# Mutating a minibinder against YjcQ

The target was the YjcQ protein from Dethiosulfovibrio.

Target sequence: MMKLETKELVLVAIYTEYQKDLPKMESISPDSIGIDPQLFNVAICKLDNEGYIRDAVMVFAGDEAFPVVVRTSKVKITNTGIEYIEGLFEIERSSRRYDKVRKVAEKLVDNVASQVLIGYITQVLAGF

Starting binder sequence: PLSLDEYVEVRQLAKENGLEAARKYLESKGVSPAIIELFENMIRAFGDDISDEEFKAKFSYAIKREEKKAQ

A model of the two together, with the target as the first chain:
Amino acid sequence: MMKLETKELVLVAIYTEYQKDLPKMESISPDSIGIDPQLFNVAICKLDNEGYIRDAVMVFAGDEAFPVVVRTSKVKITNTGIEYIEGLFEIERSSRRYDKVRKVAEKLVDNVASQVLIGYITQVLAGF
Amino acid sequence: PLSLDEYVEVRQLAKENGLEAARKYLESKGVSPAIIELFENMIRAFGDDISDEEFKAKFSYAIKREEKKAQ
């Protein structure tokens, strides 16, 4: 698997959680996917701005351009975000949800920078 | 400086009496304008949707970020 940007790692996590029957988007956090909190917050902001997700709650300090606090509990991935991830991972639109998540895990298995995220994805697979 | 538990009490004050009352209280305690604005933004963004524990955790992180900027 090729190298992923921080925002793509975050979007993969959101995509994976979205595949559950009962997604809990608050499960996606800096700690749960192994990303620096500041980089995570910037990534959420970028994903929202680019239309890959919606309904992120973002809190800004002063006139800073990027949030100091985010809340993901109401976040939804958009069709644009889904198409981006499925294109990137070569996932067929018609695939079963389990197979979609398994393919994400398979494509990431050799990515050293994504080990905590792979752990998150594996837990999702175990719960199918 | 106020403890996180004291900020939870101010969160309750904001709920009961509005953000203006909370702001006046924090000003009377000498809390900086930057921290007060951050507190207000937290209340506006989350309202009653998060627990006191989640509020403390998120606000603690934000305060630490603001304090580092002042160094």
């Amino acid at each position: 698997m090729m190298k992923l940007e921080t925002k793509e790692l975050v979007l993969v996590a959101i995509y994976t959680e979205y595949q559950k029957d009962l997604p809990k988007m608050e499960s996606i956090s800096p700690d749960s996917i192994g990303i620096d909190p500041q980089l995570f917050n910037v990534a959420i902001c970028k994903l929202d701005n680019e239309g890959y997700i919606r309904d992120a709650v973002m809190v800004f300090a002063g006139d800073e351009a990027f949030p100091v606090v985010v809340r993901t509990s109401k976040v939804k991935i958009t069709n644009t975000g889904i198409e981006y991830i499925e294109g990137l991972f070569e996932i067929e639109r018609s695939s079963r949800r389990y197979d979609k998540v398994r393919k994400v895990a398979e494509k990431l298995v050799d990515n050293v920078a994504s080990q905590v995220l792979i752990g998150y994805i594996t837990q999702v697979l175990a719960g199918f | 400086p106020l403890s996180l538990d004291e900020y939870v009490e101010v969160r309750q004050l904001a709920k009961e009496n509005g953000l203006e009352a909370a702001r006046k209280y924090l000003e009377s305690k000498g809390v900086s304008p930057a921290i007060i604005e951050l507190f207000e933004n937290m209340i506006r963004a989350f309202g009653d949707d998060i627990s006191d524990e989640e509020f403390k955790a998120k606000f603690s992180y934000a305060i630490k970020r603001e304090e580092k900027k002042a160094q």

Every structure described here, and every gain, loss or lack of change in binding, was computed rather than measured.

## F46→W and A62→R

The candidate carrying F46→W and A62→R was predicted to bind far more weakly than the starting design, which remained the current lead. Binder F46, in helix 3, had rested against target strand residues V57, V59, V69 and R71, while A62, in helix 4, met target V68. The candidate could not be placed reliably on the target. Either larger side chain may have crowded this mostly nonpolar surface.

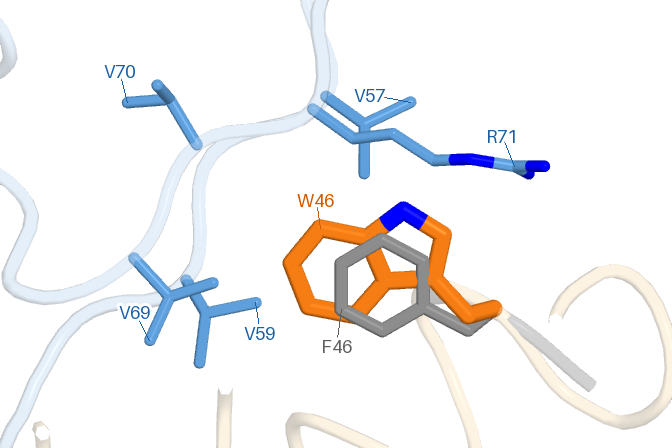
F46→W near target V57, V59, V69 and R71, with the variant overlaid on the earlier pose (old side chain gray, new one orange, target residues blue). The close-ups each come from a single predicted structure, whose polar contacts are dashed; the text counts only contacts that most of the models share.

## K69→A

K69→A left predicted binding essentially unchanged and was not kept. The helix 4 lysine had formed a salt bridge with target E64, whereas alanine only grazed target G62 and E64. Elsewhere, binder N41 and D49 lost hydrogen bonds while A45 and E66 gained them. The salt bridge seemed dispensable, perhaps because these shifts compensated.

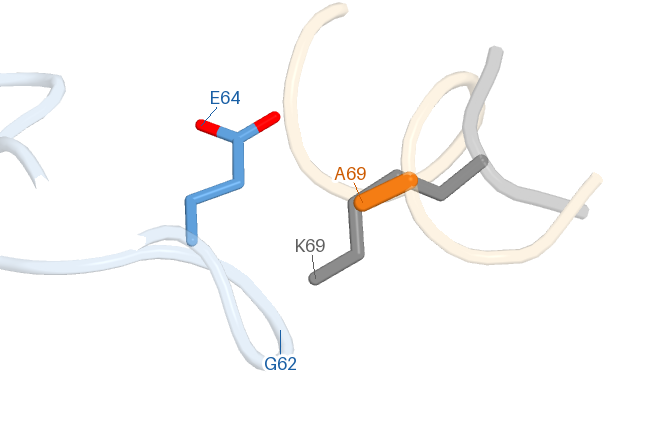
K69→A beside target G62 and E64, with the old binder overlaid on the new pose.

## K58→E

K58→E gave a poorer predicted binder and was dropped. The helix 4 lysine had lain against target V69 and hydrogen-bonded to the backbone of V70. Glutamate cannot donate that bond and offers less nonpolar surface, which may explain why no dependable binding arrangement emerged.

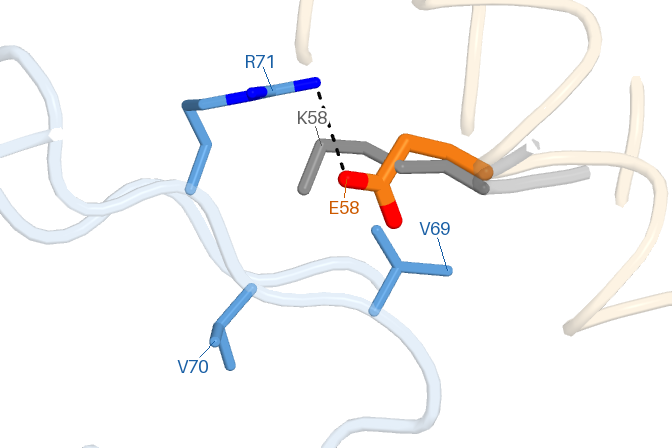
K58→E near target V69, V70 and R71.

## M42→Y

M42→Y was expected to hurt binding severely, so the current lead stood. In helix 3, methionine had nestled against target V59 and V69. With tyrosine, the model of the complex became uncertain. A rigid ring with a polar tip probably fitted these valines less well than a flexible, nonpolar chain.

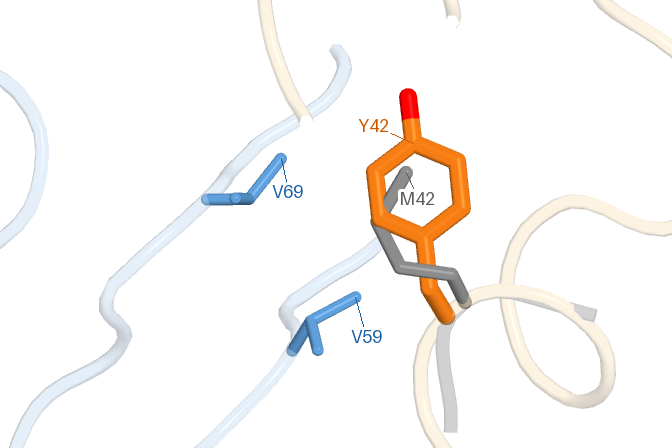
M42→Y next to target V59 and V69.

## E37→Q and L38→N

Together, E37→Q and L38→N made a much poorer predicted binder, which was set aside. Both helix 3 residues had made only glancing contact, E37 with target G62 and L38 with target V59 and V68. Those contacts did little to explain the loss of a reliable pose, although asparagine is more polar than leucine and less suited to a helix.

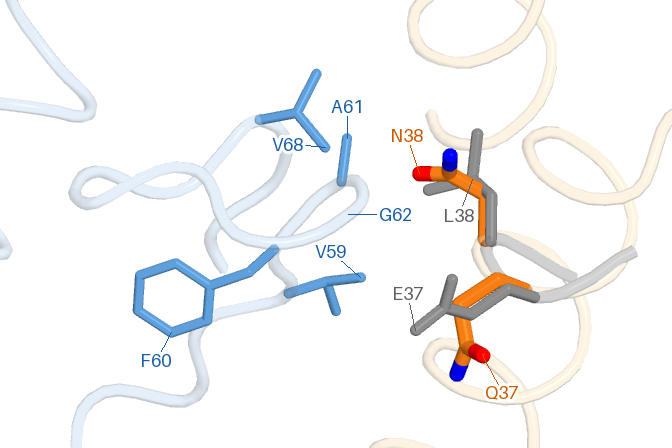
L38→N and E37→Q near target V59, G62 and V68, with the variant overlaid on the earlier pose.

## Y61→I

With Y61→I, the binder was predicted to bind much more weakly, and the mutation was rejected. The helix 4 tyrosine had spanned target P37, in a helix, and V68, in a strand. Isoleucine yielded no trustworthy complex, suggesting that nonpolar character alone could not replace the ring's reach and flat face.

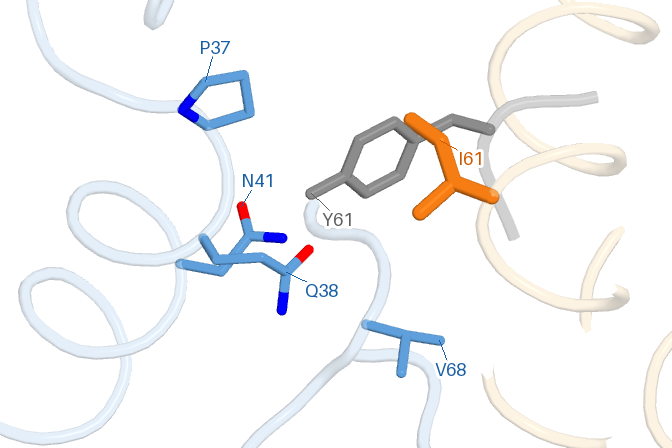
Y61→I near target P37, Q38 and V68.

## E37→L and F46→Q

The pair E37→L and F46→Q was expected to hurt greatly and went no further. Binder E37 had merely brushed target G62, but F46 had covered V57, V59 and V69. The candidate's placement was unresolved. A polar amide on those valines was a plausible cause, though neither mutation was tested alone.

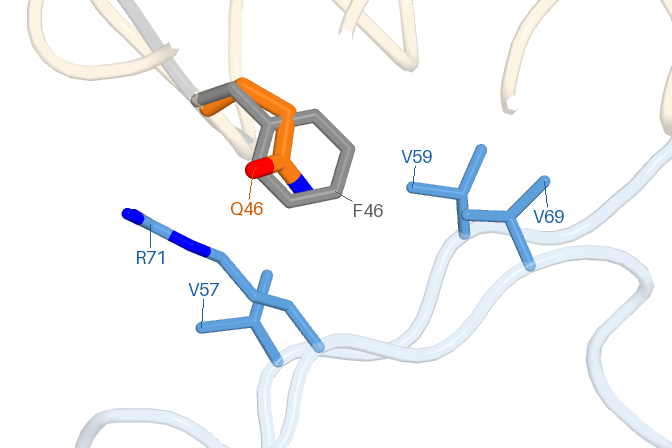
F46→Q beside target V57, V59, V69 and R71, with the variant overlaid on the earlier pose.

## Y61→R and A62→E

Combining Y61→R with A62→E produced a far poorer predicted binder, leaving the current lead in place. Both original residues had touched target V68, and Y61 had also reached P37. No convincing pose remained, possibly because charged groups would have to shed water to occupy this nonpolar patch.

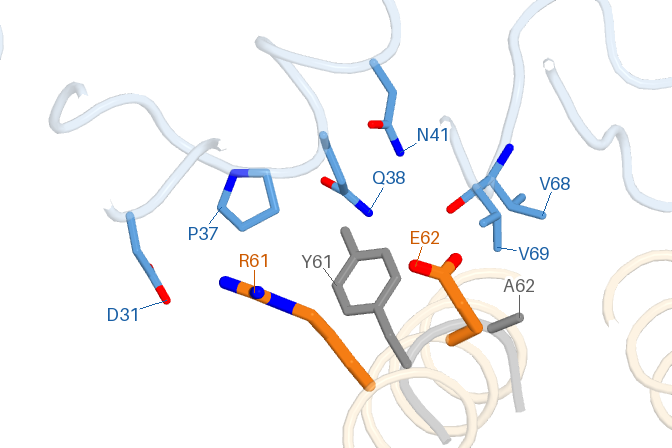
Y61→R and A62→E near target P37, Q38 and V68.

## F46→E and D49→F

The candidate with F46→E and D49→F was predicted to bind more weakly and was discarded. Binder D49, in the loop after helix 3, had formed a salt bridge with target K74 and a backbone hydrogen bond to R71. The mutations removed its charge and put a charge where F46 had met the target valines. Either could have left the pose as uncertain as it was.

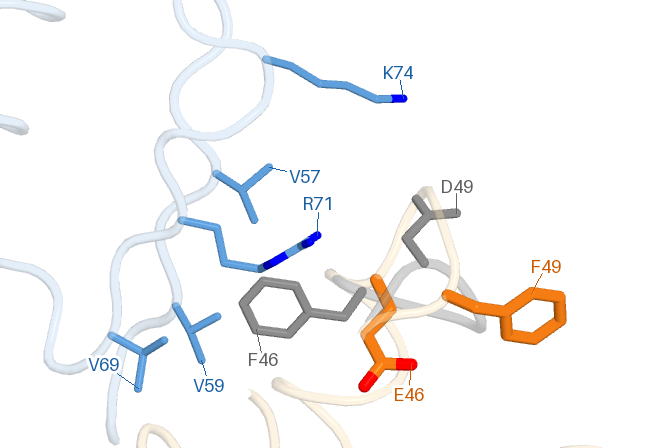
F46→E and D49→F near target V57, V59, V69, R71 and K74.

## N41→R and K58→F

With N41→R and K58→F, the candidate was predicted to bind far more tightly and became the current lead. In helix 3, binder N41 had hydrogen-bonded to the backbone of target F60. Arginine kept that bond and also reached the backbone of G62 in the same loop. Binder F58 gave up lysine's bond to target V70 but lay against both V69 and R71, while binder M42 lost contact with V69.

Arginine's long reach and multiple donors suit exposed backbone carbonyls, and a phenyl ring suits a valine and an arginine's stalk. Either mutation, or both, could have supplied the gain.

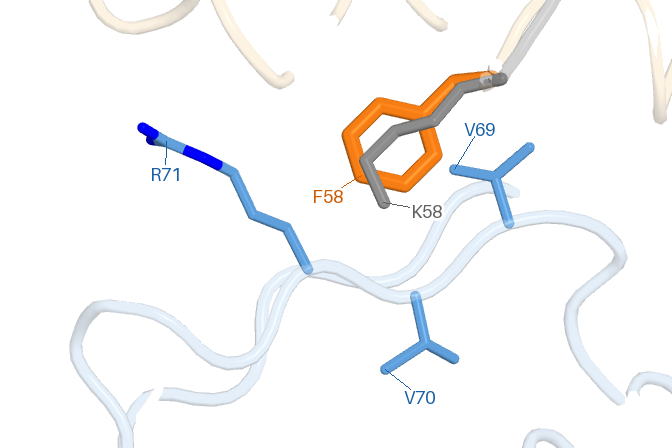
K58→F near target V69, V70 and R71.

## F46→D and E54→L

F46→D with E54→L was expected to hurt badly, and neither was retained. Binder E54, in helix 4, had formed a salt bridge with target R71, which leucine cannot do. Aspartate, meanwhile, put a short, charged group in place of the ring covering the target valines. Both losses may have contributed to the lack of a credible complex.

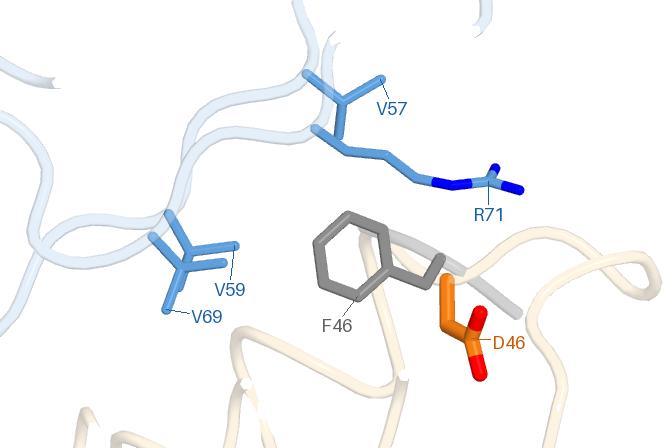
F46→D near target V57, V59, V69 and R71, with the variant overlaid on the earlier pose.

## E66→I

E66→I made a better predicted binder, which took over as the current lead. The helix 4 glutamate had sat close to the like charge of target E64. Isoleucine removed that charge and settled against target A61, probably replacing repulsion with a favorable nonpolar contact. Binder Y61 also exchanged its contact with target V68 for a hydrogen bond to the backbone of Q38.

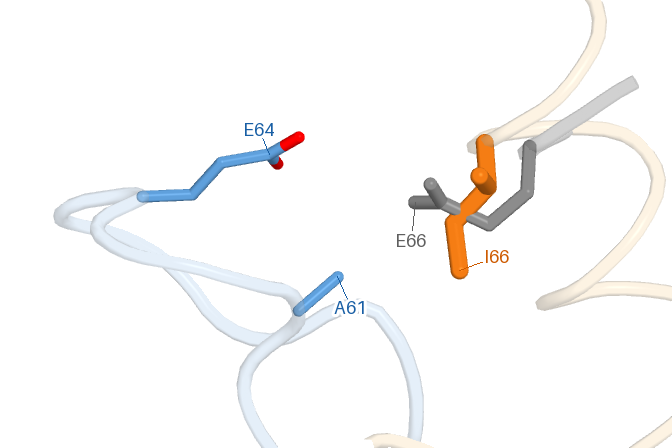
E66→I beside target A61 and E64.

## L38→Q and I50→F

The mutations L38→Q and I50→F were predicted to weaken binding greatly and were not adopted. Binder L38 had only skimmed target V59 and V68, whereas glutamine hydrogen-bonded to the backbone of F60 and G62. In the binder loop, F50 leaned on target R71 as isoleucine had.

Other contacts appeared, including a salt bridge from binder K69 to target D63. However, binder D49, F58 and Y61 lost their respective contacts with target K74, R71 and P37. The new interactions apparently did not make up for the rearrangement.

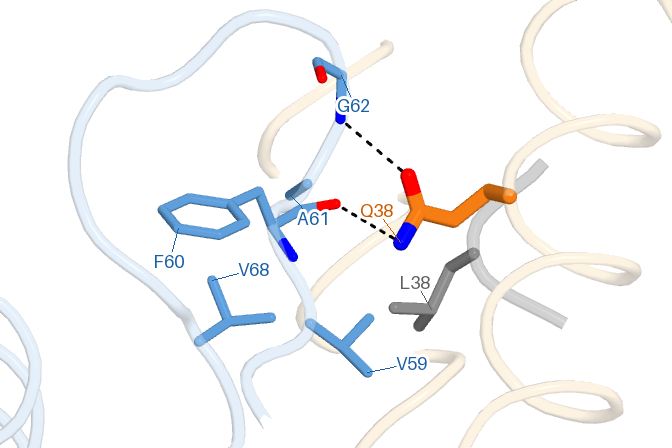
L38→Q near target V59, F60, G62 and V68.

## F46→L

On its own, F46→L was predicted to bind more weakly, so the current lead kept phenylalanine. Leucine still touched target R71 but no longer met V57, V59 or V69. Binder M42 regained target V69, F58 reached V70, and D49 formed a salt bridge with R71. These additions seemingly failed to offset the uncovered valines.

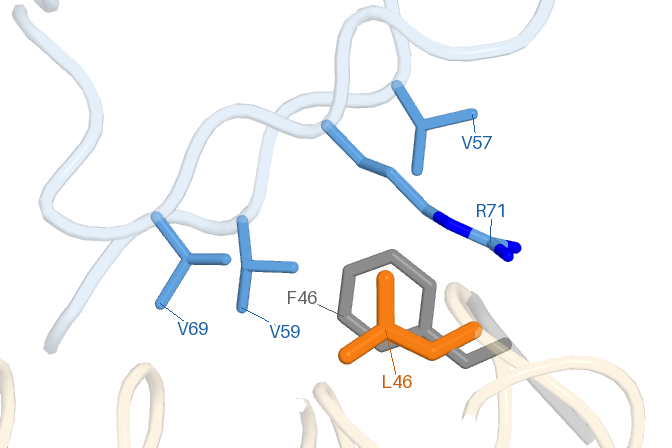
F46→L near target V57, V59, V69 and R71.

## L38→D

L38→D gave a much poorer predicted binder and was abandoned. Although leucine had made scant contact with target V59 and V68, aspartate left no well-defined pose. Every polar replacement here had fared badly, this one without a second mutation. Leucine may therefore have supported helix 3 or kept the edge of the interface nonpolar.

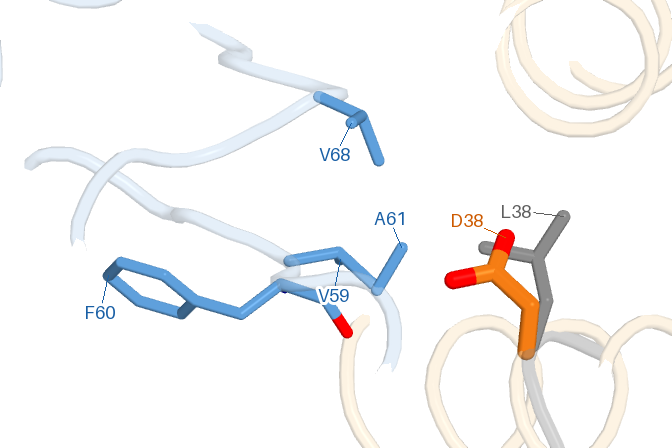
L38→D near target V59 and V68, with the variant overlaid on the earlier pose.

## R41→W and M42→V

Pairing R41→W with M42→V was expected to hurt substantially, and the current lead was unchanged. Binder R41 had bonded to the backbone of target F60 and G62, and M42 had touched V59. The candidate could not be positioned with confidence. Tryptophan probably could not reproduce arginine's bonds, and valine may have been too short.

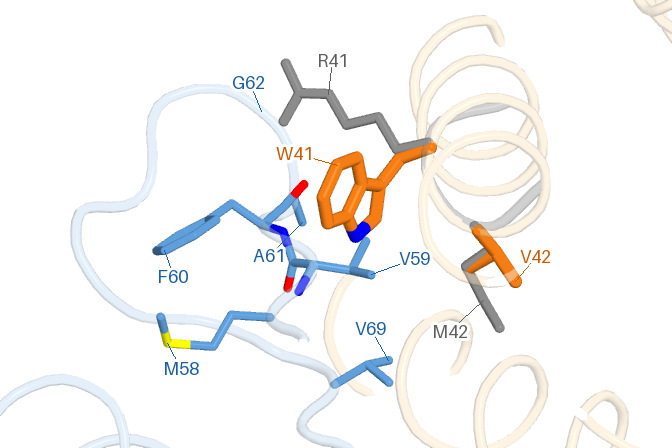
R41→W and M42→V near target V59, F60 and G62, with the variant overlaid on the earlier pose.

## E37→Q and E54→K

The candidate bearing E37→Q and E54→K was predicted to bind far more weakly and was passed over. Binder E37 had hardly met target G62, while E54 had paired with R71. Lysine would set like charges side by side, a plausible reason for the uncertain pose. Yet every candidate altered at position 37 had also fared badly, so the cause remained open.

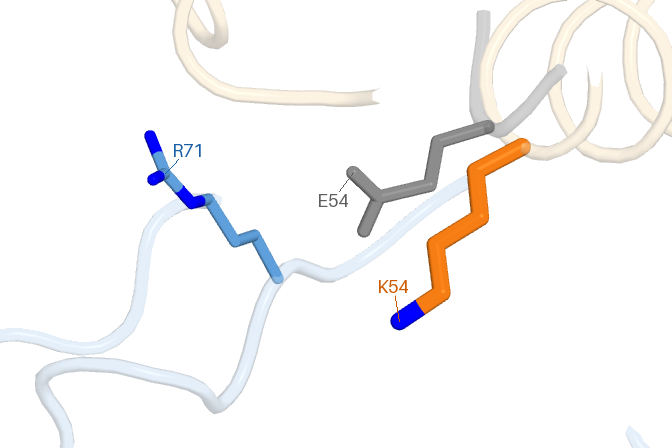
E54→K beside target R71.

## R41→W and Y61→T

R41→W together with Y61→T yielded a far poorer predicted binder, which was not pursued. Binder R41 had held the target loop at F60 and G62, while Y61 had rested on P37 and bonded to the backbone of Q38. No reliable complex emerged, perhaps because both anchors were disturbed at once.

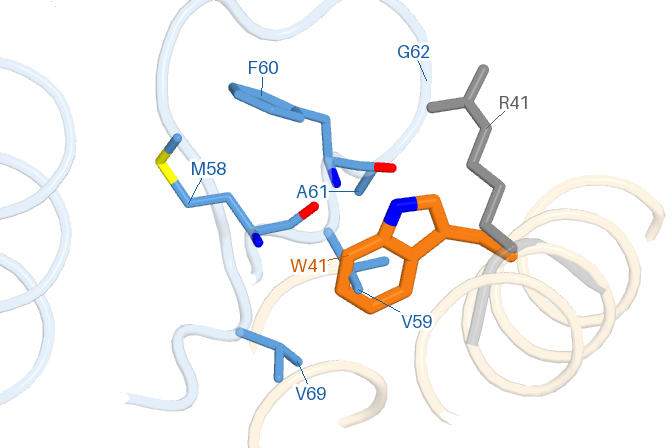
R41→W near target F60 and G62, with the variant overlaid on the earlier pose.

## F46→L and F59→L

With F46→L and F59→L, the candidate was predicted to bind more tightly and became the current lead. Leucine 46 gave up phenylalanine's contacts with target V57 and V59, but kept V69 and R71 and added a backbone hydrogen bond to R71. Binder D49 traded its own backbone bond to R71 and its salt bridge with K74 for a salt bridge with R71. Binder M42 regained target V69, and F58 reached V70.

Binder position 59, in helix 4, made no steady target contact with either side chain. Because F46→L alone had been expected to hurt the same lead, F59→L made the difference in this setting. It may have altered packing between the binder's helices so that L46 sat better, but it was never tested alone.

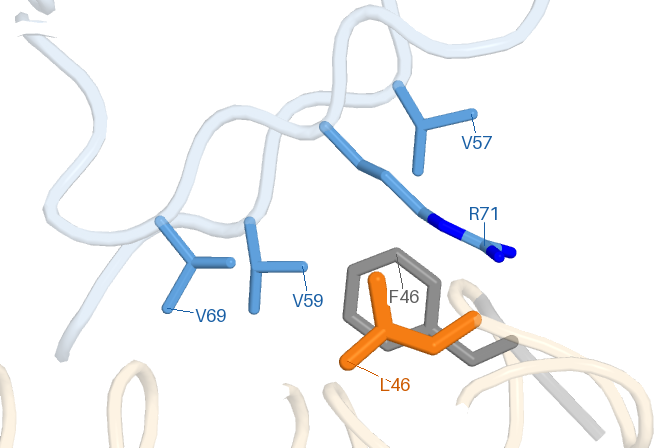
F46→L near target V57, V59, V69 and R71.

## The resulting design

This last candidate was the best overall, carrying N41→R, F46→L, K58→F, F59→L and E66→I. It was predicted to bind far more tightly than the starting design, with a confidently modelled interface.

Final binder sequence: PLSLDEYVEVRQLAKENGLEAARKYLESKGVSPAIIELFERMIRALGDDISDEEFKAFLSYAIKRIEKKAQ

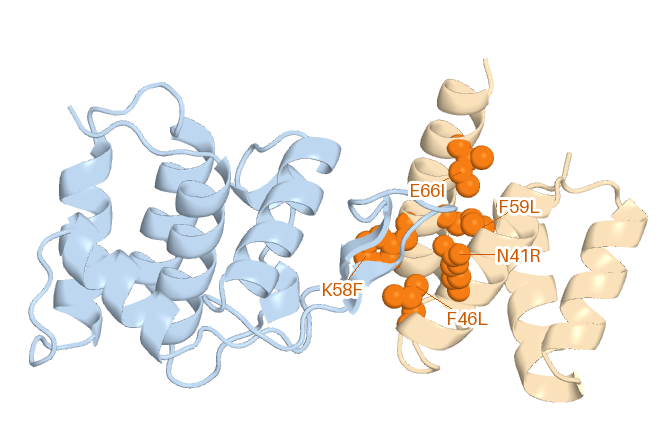
The final complex, with the target pale blue, the binder pale orange and side chains that differ from the start shown as orange spheres.

## What the target wants from a binder

The predictions favored nonpolar coverage of the target strand around V68, V69 and R71. The binder supplied it with flexible M42, aromatic F58, I50 and small A62, along with phenylalanine at 46 or, when accompanied by L59, leucine. Y61 extended the interface to target P37 and Q38.

Around that patch, the favored designs placed the hydrogen-bond donor R41 against the backbone of target F60 and G62, acidic D49 and E54 beside target R71, and nonpolar I66 against target A61. The salt bridge from binder K69 appeared optional.

The predictions disfavored polar residues at binder positions 38 and 46, tyrosine at 42, loss of the ring at 61, and glutamate at 58 or 66. Candidates with tryptophan at 41 or 46, a charge at 62, or replacements at 37 or 54 also fared poorly, though that evidence came only from paired mutations.